# An 80-Residue Minibinder Against a TonB C-Terminal Domain Protein

The target is a TonB C-terminal domain-containing protein from Alteromonadales.

Target sequence: MKKISIFLIALALLGCQATSTEVEPVFTSEAIEITPDELSNYWVPKSTKVKMLKKRPTWLPKGKGEWTVLTVIDSNGYVVKKTLISSVPEGFMTQSKIDEMPNTKFIPAPSNNKRTPVKFLSTAKIVPRSEL

Starting binder sequence: NEEGEEILLERPVVVFIEKLGGRVSIIVFDEDTGEILLATSVPKEEYSPEVLRRILNQPVPEKPKLEEYPSDPGLEYEEQ

Here is the predicted structure of the unmutated complex.
Amino acid sequence: MKKISIFLIALALLGCQATSTEVEPVFTSEAIEITPDELSNYWVPKSTKVKMLKKRPTWLPKGKGEWTVLTVIDSNGYVVKKTLISSVPEGFMTQSKIDEMPNTKFIPAPSNNKRTPVKFLSTAKIVPRSEL
Amino acid sequence: NEEGEEILLERPVVVFIEKLGGRVSIIVFDEDTGEILLATSVPKEEYSPEVLRRILNQPVPEKPKLEEYPSDPGLEYEEQ
Repeated sequence: MKKISIFLIALALLGCQATSTEVEPVFTSEAIEITPDELSNYWVPKSTKVKMLKKRPTWLPKGKGEWTVLTVIDSNGYVVKKTLISSVPEGFMTQSKIDEMPNTKFIPAPSNNKRTPVKFLSTAKIVPRSEL
Repeated sequence: NEEGEEILLERPVVVFIEKLGGRVSIIVFDEDTGEILLATSVPKEEYSPEVLRRILNQPVPEKPKLEEYPSDPGLEYEEQ
């Protein structure tokens, strides 16, 4: 059983909002659209460690909701764009909160020696105790 | 639980669930503080509401289950 599979959750919670890098996005080819299940064939998280948060992050919404984000990973494994596609209920997740979440740094999967950039949709949800 | 320990389900928690990369990631937060109480994942094929309930029936850890020794982030940029 692999421990490396806490993907975007670990990064969303790792808490450093890095807004400034000198690294420009690099696309050695056009990003291909993949399914979320295919992601591990192309890119894997560089770190799966989860860091403790000391305060409730401002991007963590309250209540119950679900949202979908389009993510683009460039040829160097950087998340260069996250776009909120949908939120249920409307307004539960916002683009500004998505922008506040830290980004995962990725490395190429063994099967991705060409470092092919990708884009994919992912869905996350929050379930309060009362629904469990 | 049988030992009198508070279980996660007894806390005012919220559960973050994300399906990606063939796995389902589950993070349990304290609803009021946002503190991470537990972070884990299961293969997508093994996830069910029953699995979630078993996770939530665990005792509240004194410290969140975290990896204390991350990969060296500085080395992440040597692949360029």

## The site

The binder's first strand runs beside a target strand, pairing backbones from target Lys125 to Arg129. Nearby, binder Phe16 rests on target Trp67 and Ala124, and binder Leu20 meets target Pro36, Leu39 and Phe120. Other parts of the binder face a long target loop that mixes nonpolar residues, such as Val50 and Leu60, with basic ones, such as Arg56.

All structures and binding effects described here, however plausible, are computed rather than measured. Each design makes one or more swaps in the running best, initially the starting binder.

## Ser41Asn

Here Ser41Asn keeps predicted binding steady. Neither serine nor asparagine makes lasting contact with the target from this position on the binder's third strand. The pose shifts, bringing binder Val14 against target Ile126 and parting binder Val15 from target Leu132, with no net benefit. The swap is not kept.

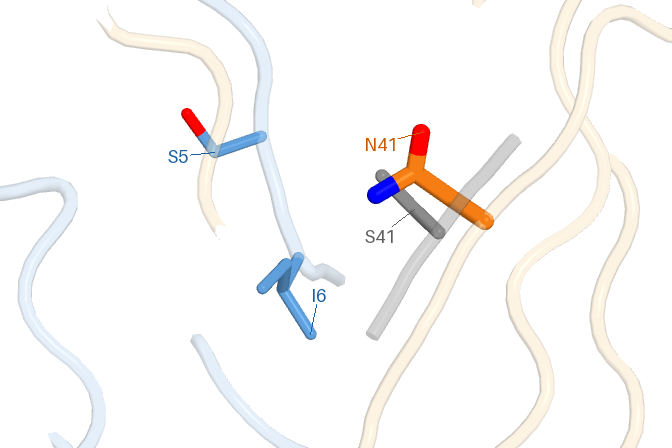
Ser41Asn, with the old side chain in gray, the new one in orange, and target Ser5 and Ile6 in blue. Dashes in these pictures mark polar contacts in a single prediction; the text follows the consensus of the predictions, so the two can differ.

## Glu68Pro and Pro73Leu

After Glu68Pro and Pro73Leu, the predicted affinity for the target is higher. Neither loop position has a steady partner beforehand, and binder Pro68 still has none, but binder Leu73 now lies against target Trp59. Leucine suits a broad aromatic surface, making it a plausible source of the gain, although the swaps arrive together and the pose also shifts. Both are carried forward.

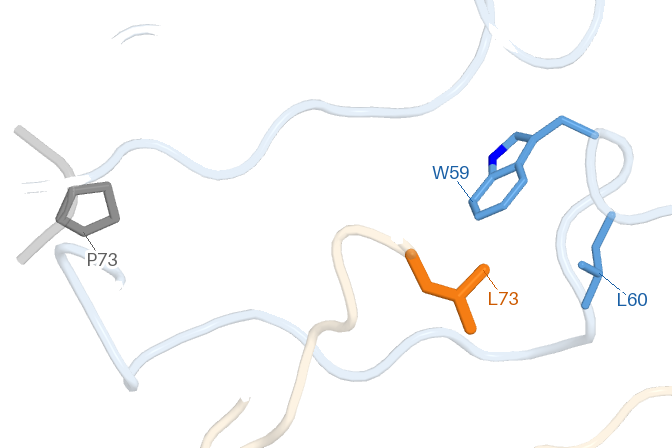
Pro73Leu with target Trp59 and Leu60, the old binder overlaid on the new pose.

## Val14Ala

Relative to the running best, the Val14Ala variant is predicted to improve binding. On the binder's first strand, valine only grazes target Arg56, Ile126, Val127 and Pro128, whereas alanine settles against Ile126. Binder Tyr69 also gains contact with target Val50. The smaller side chain may let the paired strands seat more closely. Ala14 is kept.

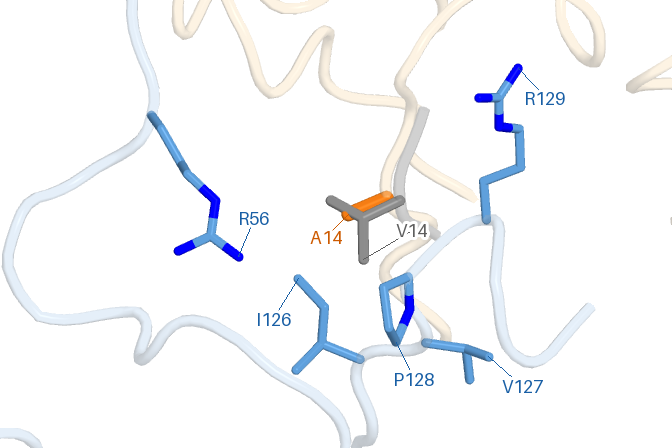
Val14Ala with target Arg56 and Ile126 through Arg129.

## Glu18Arg and Leu52Ser

The sequence containing Glu18Arg and Leu52Ser is predicted to bind the target far more loosely. On the first strand, binder Arg18 retains contact with target Ala124 and adds a hydrogen bond to target Ser122. Binder Ser52 touches target Leu132, which leucine only brushes, while binder Asp72 loses a backbone hydrogen bond to target Lys82.

These changes hardly explain so large a drop. Replacing a helix leucine with serine might weaken the binder's fold, but neither swap is tested alone. Both are discarded.

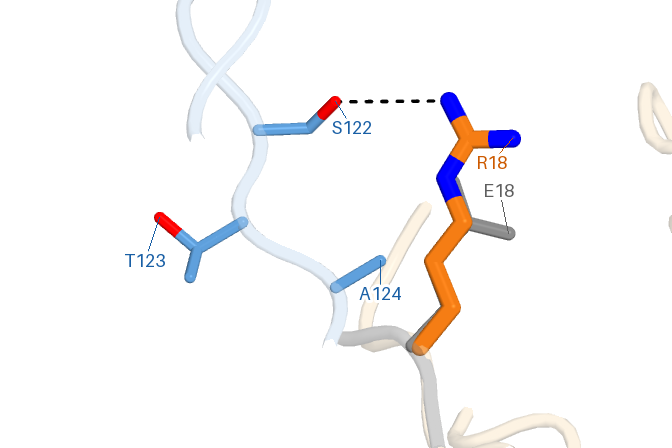
Glu18Arg with target Ser122, Thr123 and Ala124.

## Tyr77Asp and Gln80Asp

In the variant with Tyr77Asp and Gln80Asp, predicted recognition of the target is intact. Binder position 77 trades nonpolar contact with target Val50 for a hydrogen bond to target Ser47, and the binder's last residue remains without a steady partner. The tail appears to tolerate this exchange, despite some lost contacts elsewhere. The running best stands.

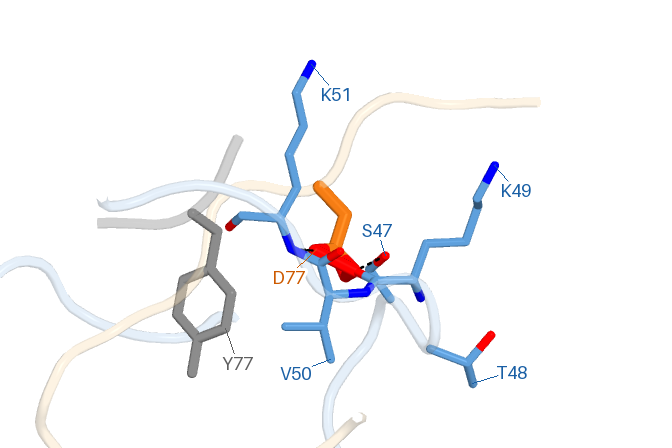
Tyr77Asp with target Ser47 through Lys51, the old binder overlaid on the new pose.

## Asp72Ala

Asp72Ala seems to leave computed affinity intact. The binder's loop aspartate hydrogen-bonds to target Thr71 and shares a backbone hydrogen bond with target Lys82; alanine merely skims target Met101. Those bonds may be worth little overall, since a charged group must shed water to form them. The swap is not kept.

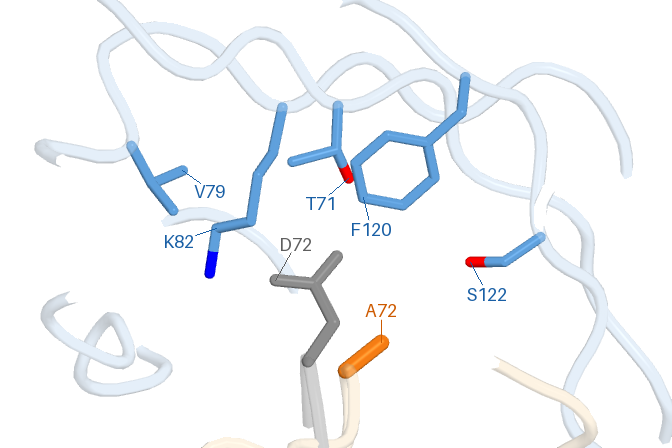
Asp72Ala with target Thr71, Val79, Lys82, Phe120 and Ser122.

## Val15Ile and Leu52Gln

Here Val15Ile and Leu52Gln lower predicted binding. Like valine, binder Ile15 pairs with the backbone of target Val127 and touches target Leu132, while binder position 52 stays at the fringe of that leucine. The local contacts therefore leave the loss unexplained. Extra bulk on the strand or a polar residue in the helix could be responsible, and both swaps are dropped.

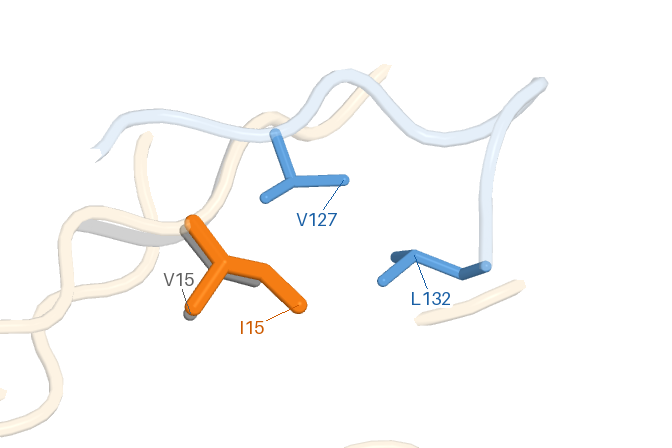
Val15Ile with target Val127 and Leu132.

## Val13Ile and Asp72Gln

After Val13Ile and Asp72Gln, the modelled affinity is higher. Binder Ile13 preserves the strand's backbone bond to target Arg129. Binder Gln72 leaves the aspartate's partners to hydrogen-bond with target Trp67 and Ser122 and lie against target Val69, and binder Glu18 also gains a bond to that serine.

A longer, neutral side chain that both donates and accepts hydrogen bonds may suit this partly nonpolar patch, though its contribution cannot be separated from the isoleucine's. Both swaps join the running best.

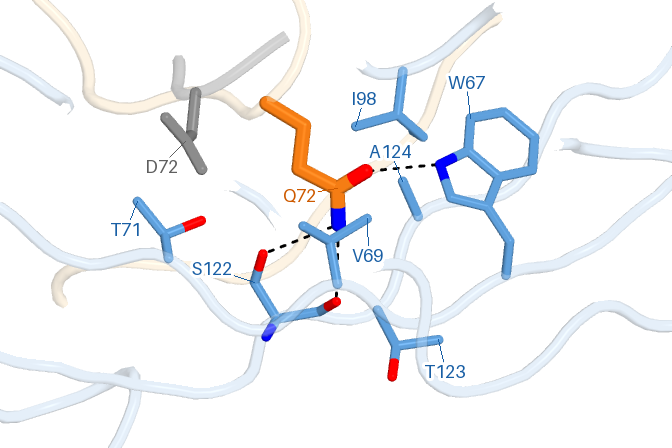
Asp72Gln with target residues including Trp67, Val69, Thr71 and Ser122.

## Gly74Ser

What Gly74Ser does to predicted binding, relative to the running best, is essentially nothing. The binder's loop glycine bonds backbone to backbone with target Pro102. Serine instead leans on that proline and hydrogen-bonds to target Thr104, apparently an even trade. Glycine stays.

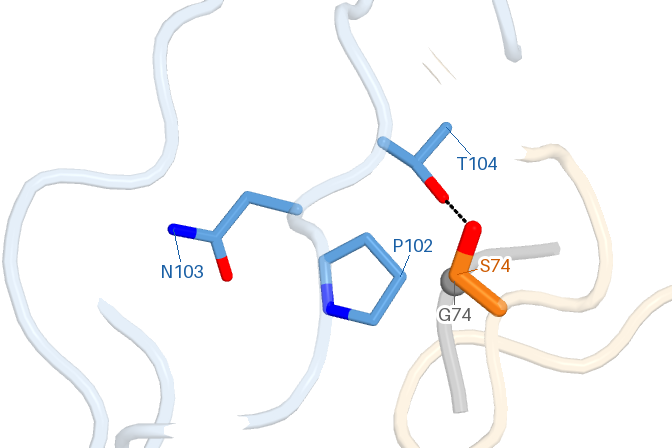
Gly74Ser with target Pro102, Asn103 and Thr104.

## Glu31Asp

The sequence containing Glu31Asp is expected to bind the target more tightly. This binder loop residue keeps its salt bridge with target Arg56 and adds backbone hydrogen bonds with target Arg56 and Lys62. Aspartate carries the same charge on a side chain one carbon shorter, which may fit this basic loop more snugly. The swap is carried forward.

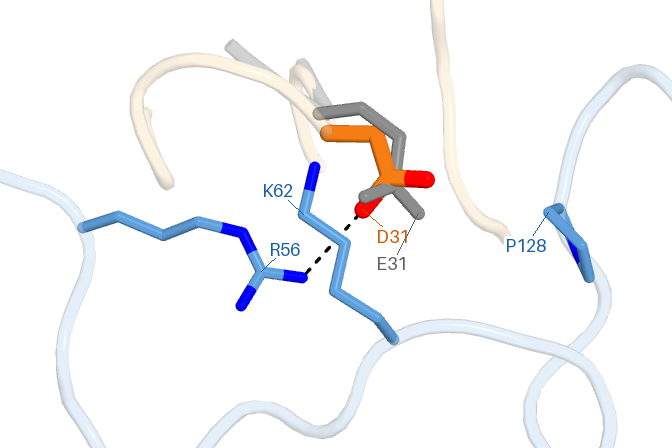
Glu31Asp with target Arg56, Lys62 and Pro128.

## Gln72Arg

In the Gln72Arg variant, modelled recognition of the target is about the same. Arginine gives up the bond to target Trp67 but still engages target Val69 and Ser122, and it adds target Thr71, Thr104 and Phe120. Either long polar side chain appears to serve here, and the wider reach brings no evident advantage. Glutamine stays.

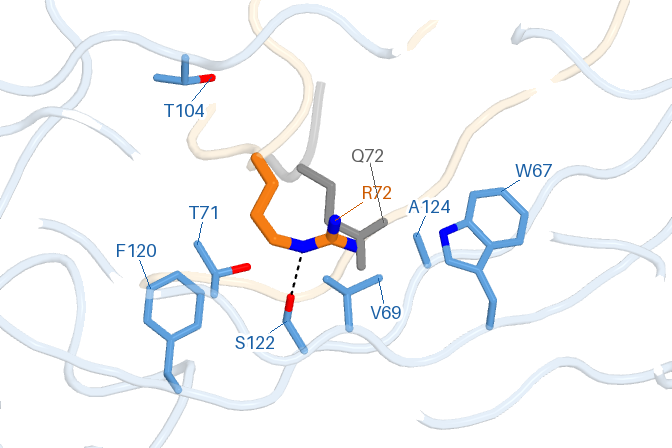
Gln72Arg with target residues including Trp67, Val69, Thr104, Phe120 and Ser122.

## Gly22Arg and Glu76Trp

Gly22Arg and Glu76Trp together seem to leave predicted affinity intact. Binder position 22 remains marginal, near target Asp37. In the binder's tail, Trp76 replaces a loosely engaged glutamate and covers target Pro45, Val50 and Thr104. Losses elsewhere, including contact between binder Phe29 and target Trp59, may offset the added surface. Neither swap is kept.

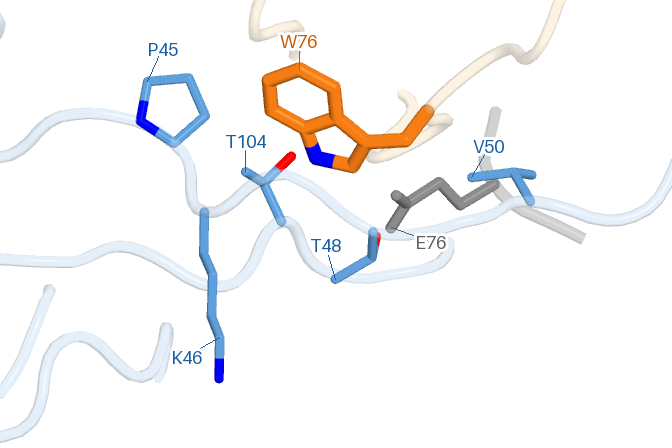
Glu76Trp with target residues including Pro45, Val50 and Thr104, the old binder overlaid on the new pose.

## Phe16Ala

Here Phe16Ala lowers computed binding. The phenylalanine ring reaches from the binder's first strand onto target Trp67 and Ala124, whereas alanine only grazes target Lys125 and Ile126. A methyl group probably leaves this nonpolar patch poorly covered, and a new salt bridge between binder Asp32 and target Lys62 does not compensate. Phenylalanine stays.

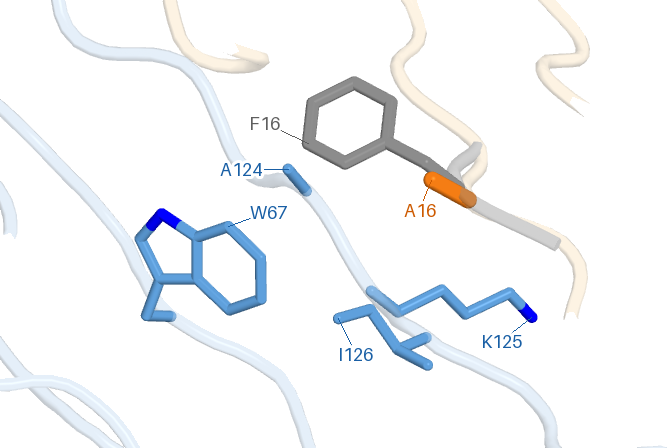
Phe16Ala with target Trp67, Ala124, Lys125 and Ile126.

## Leu9Val and Val15Ile

After Leu9Val and Val15Ile, the expected affinity is lower. Both positions keep their target partners, Arg129 for the loop residue and Val127 and Leu132 for the strand residue. However, binder Glu10 loses its backbone bond to target Arg129, and binder Ala14 parts from target Ile126. Isoleucine at binder position 15 again accompanies a loss, suggesting a poor fit without proving it. The running best is unchanged.

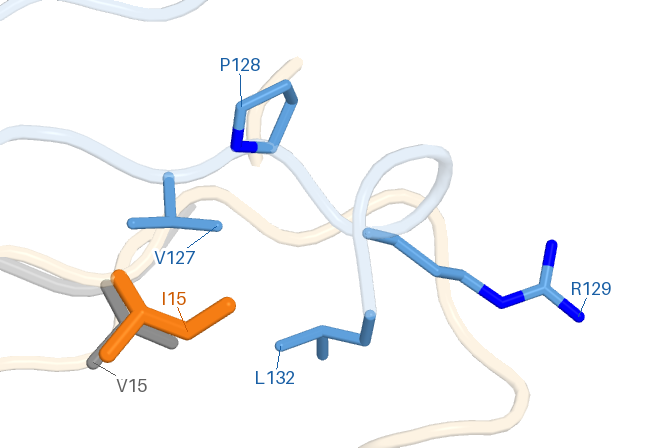
Val15Ile with target Val127, Pro128, Arg129 and Leu132.

## Tyr77Ser

Relative to the running best, Tyr77Ser does essentially nothing to modelled binding. The binder's tyrosine rests on target Val50 and Lys51 and pairs with the backbone of target Lys49; serine scarcely reaches target Thr48 and Lys49. As with aspartate at this position, removing the ring costs little, so its contacts appear dispensable. The swap is not adopted.

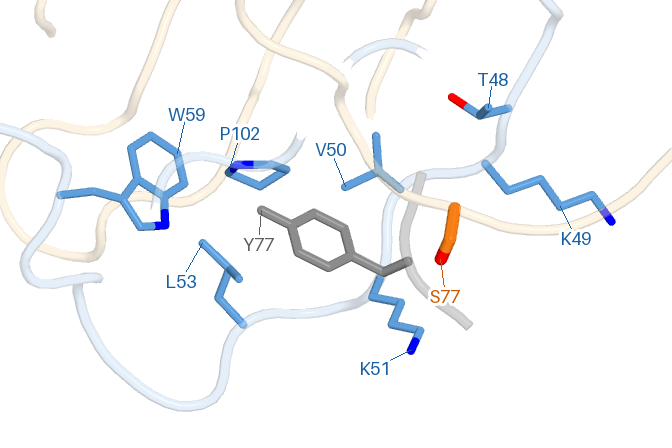
Tyr77Ser with target residues including Thr48, Lys49, Val50 and Lys51.

## Glu10Tyr and Gly21Arg

The sequence containing Glu10Tyr and Gly21Arg is predicted to bind more loosely. The two loop positions keep their backbone bonds, to target Arg129 and Pro36 respectively, and binder Arg21 adds contact with target Leu39 and Pro45. Meanwhile binder Leu20 parts from target Ser122, and binder Ser71 from target Thr104. The loop may need glycine's conformational freedom, or the lost negative charge may matter. Both swaps are discarded.

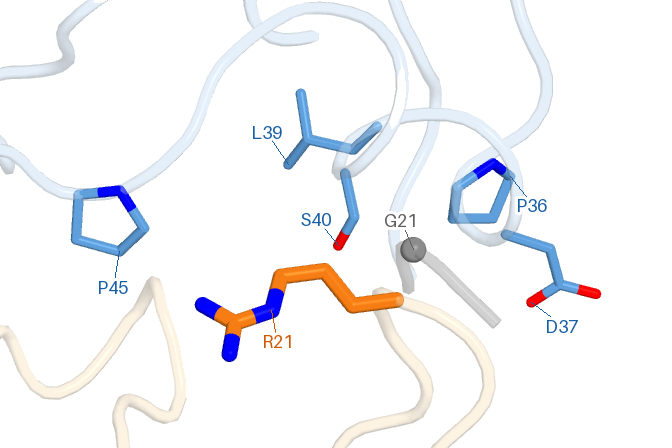
Gly21Arg with target Pro36, Asp37, Leu39, Ser40 and Pro45.

## Asp31Leu and Glu78Ala

In the variant with Asp31Leu and Glu78Ala, predicted recognition is poorer. Binder Leu31 loses the salt bridge to target Arg56 and the backbone bonds with target Arg56 and Lys62. Binder position 78, in the tail, loses only a glancing contact with target Lys51. Removing the acid from beside the arginine is the likelier cause, though it is not isolated. Neither swap is kept.

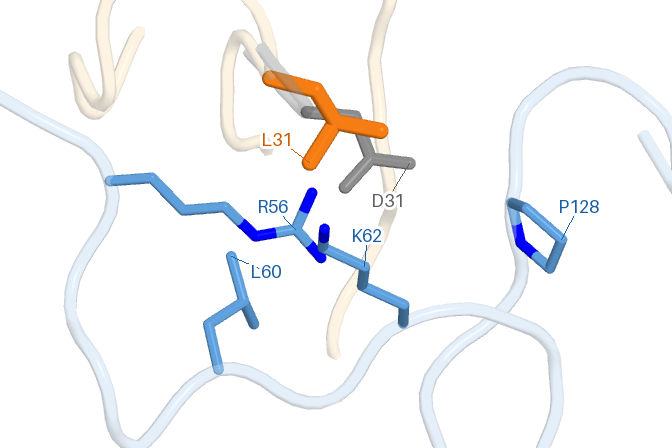
Asp31Leu with target Arg56, Leu60, Lys62 and Pro128.

## Arg11Lys and Leu73Lys

Arg11Lys and Leu73Lys seem to diminish computed affinity. Binder Lys11 gains a backbone bond with target Arg129, which arginine only brushes. Binder Lys73, however, hardly reaches target Trp59 and loses leucine's contacts with target Met101 and Thr104, while nearby backbone bonds to target Pro102 and Lys49 disappear. A charge probably suits the tryptophan and methionine poorly, although either loop swap could contribute. Both are dropped.

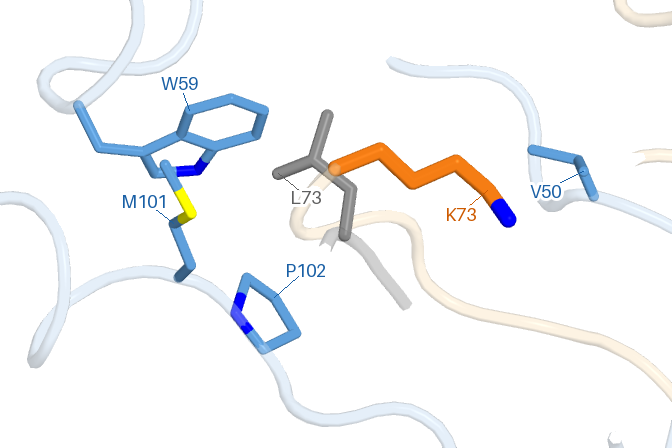
Leu73Lys with target Val50, Trp59, Met101 and Pro102.

## Val15Met and Pro70Leu

Here Val15Met and Pro70Leu lower predicted binding. Both add contact: binder Met15 with target Val127, and binder Leu70 with target Leu39, Pro45 and Phe106. Yet binder Ala14, Leu20 and Phe29 separate from target Ile126, Ser122 and Trp59, respectively. The larger side chains may wedge the surfaces apart, or the loop may miss proline's rigidity. Neither swap is retained.

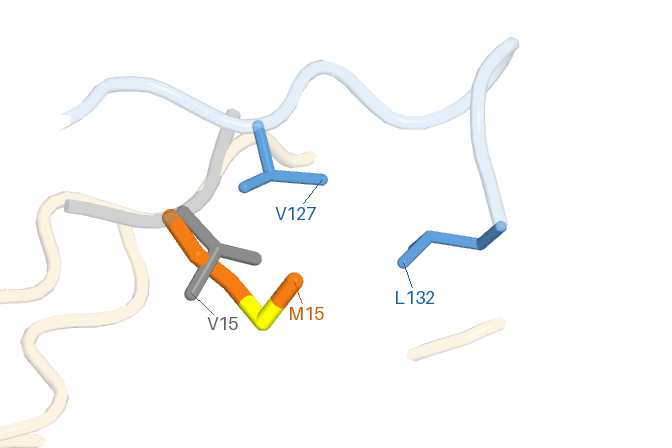
Val15Met with target Val127 and Leu132.

## The resulting binder

The best design overall carries Val13Ile, Val14Ala, Glu31Asp, Glu68Pro, Asp72Gln and Pro73Leu. It is predicted to bind far better than the starting binder, and its interface is modelled with confidence.

Final binder sequence: NEEGEEILLERPIAVFIEKLGGRVSIIVFDDDTGEILLATSVPKEEYSPEVLRRILNQPVPEKPKLEPYPSQLGLEYEEQ

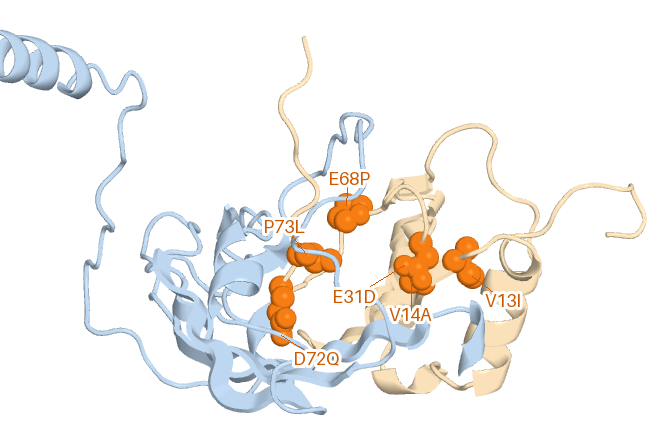
The whole final complex, with the target in pale blue, the binder in pale orange, and side chains that differ from the start as orange spheres.

## What this target wants from a binder

The predictions favor a binder strand paired with the target backbone from Lys125 to Arg129, with side chains sized for each position. Binder position 14 does better with alanine than valine, while position 16 prefers an aromatic ring against target Trp67. Valine is the safest choice at binder position 15, since every design enlarging it fares worse, though always alongside another swap. Binder Leu20 covers the nonpolar patch around target Leu39, but is never varied.

Among the binder's loops, the predictions favor a short acid at position 31 beside target Arg56 and Lys62. With support from paired swaps, they also favor a nonpolar residue at 73 against target Trp59 and Met101, and a long polar one at 72 reaching target Ser122. Binder positions 41, 74 and 77 tolerate the alternatives tried.

The changes to avoid are chiefly stripping the ring from binder Phe16 and, less certainly, removing the acid at 31, charging 73, making helix position 52 polar, or placing arginine at 18 or 21. Added contacts alone are a poor guide, because several designs gain them with no improvement in predicted binding.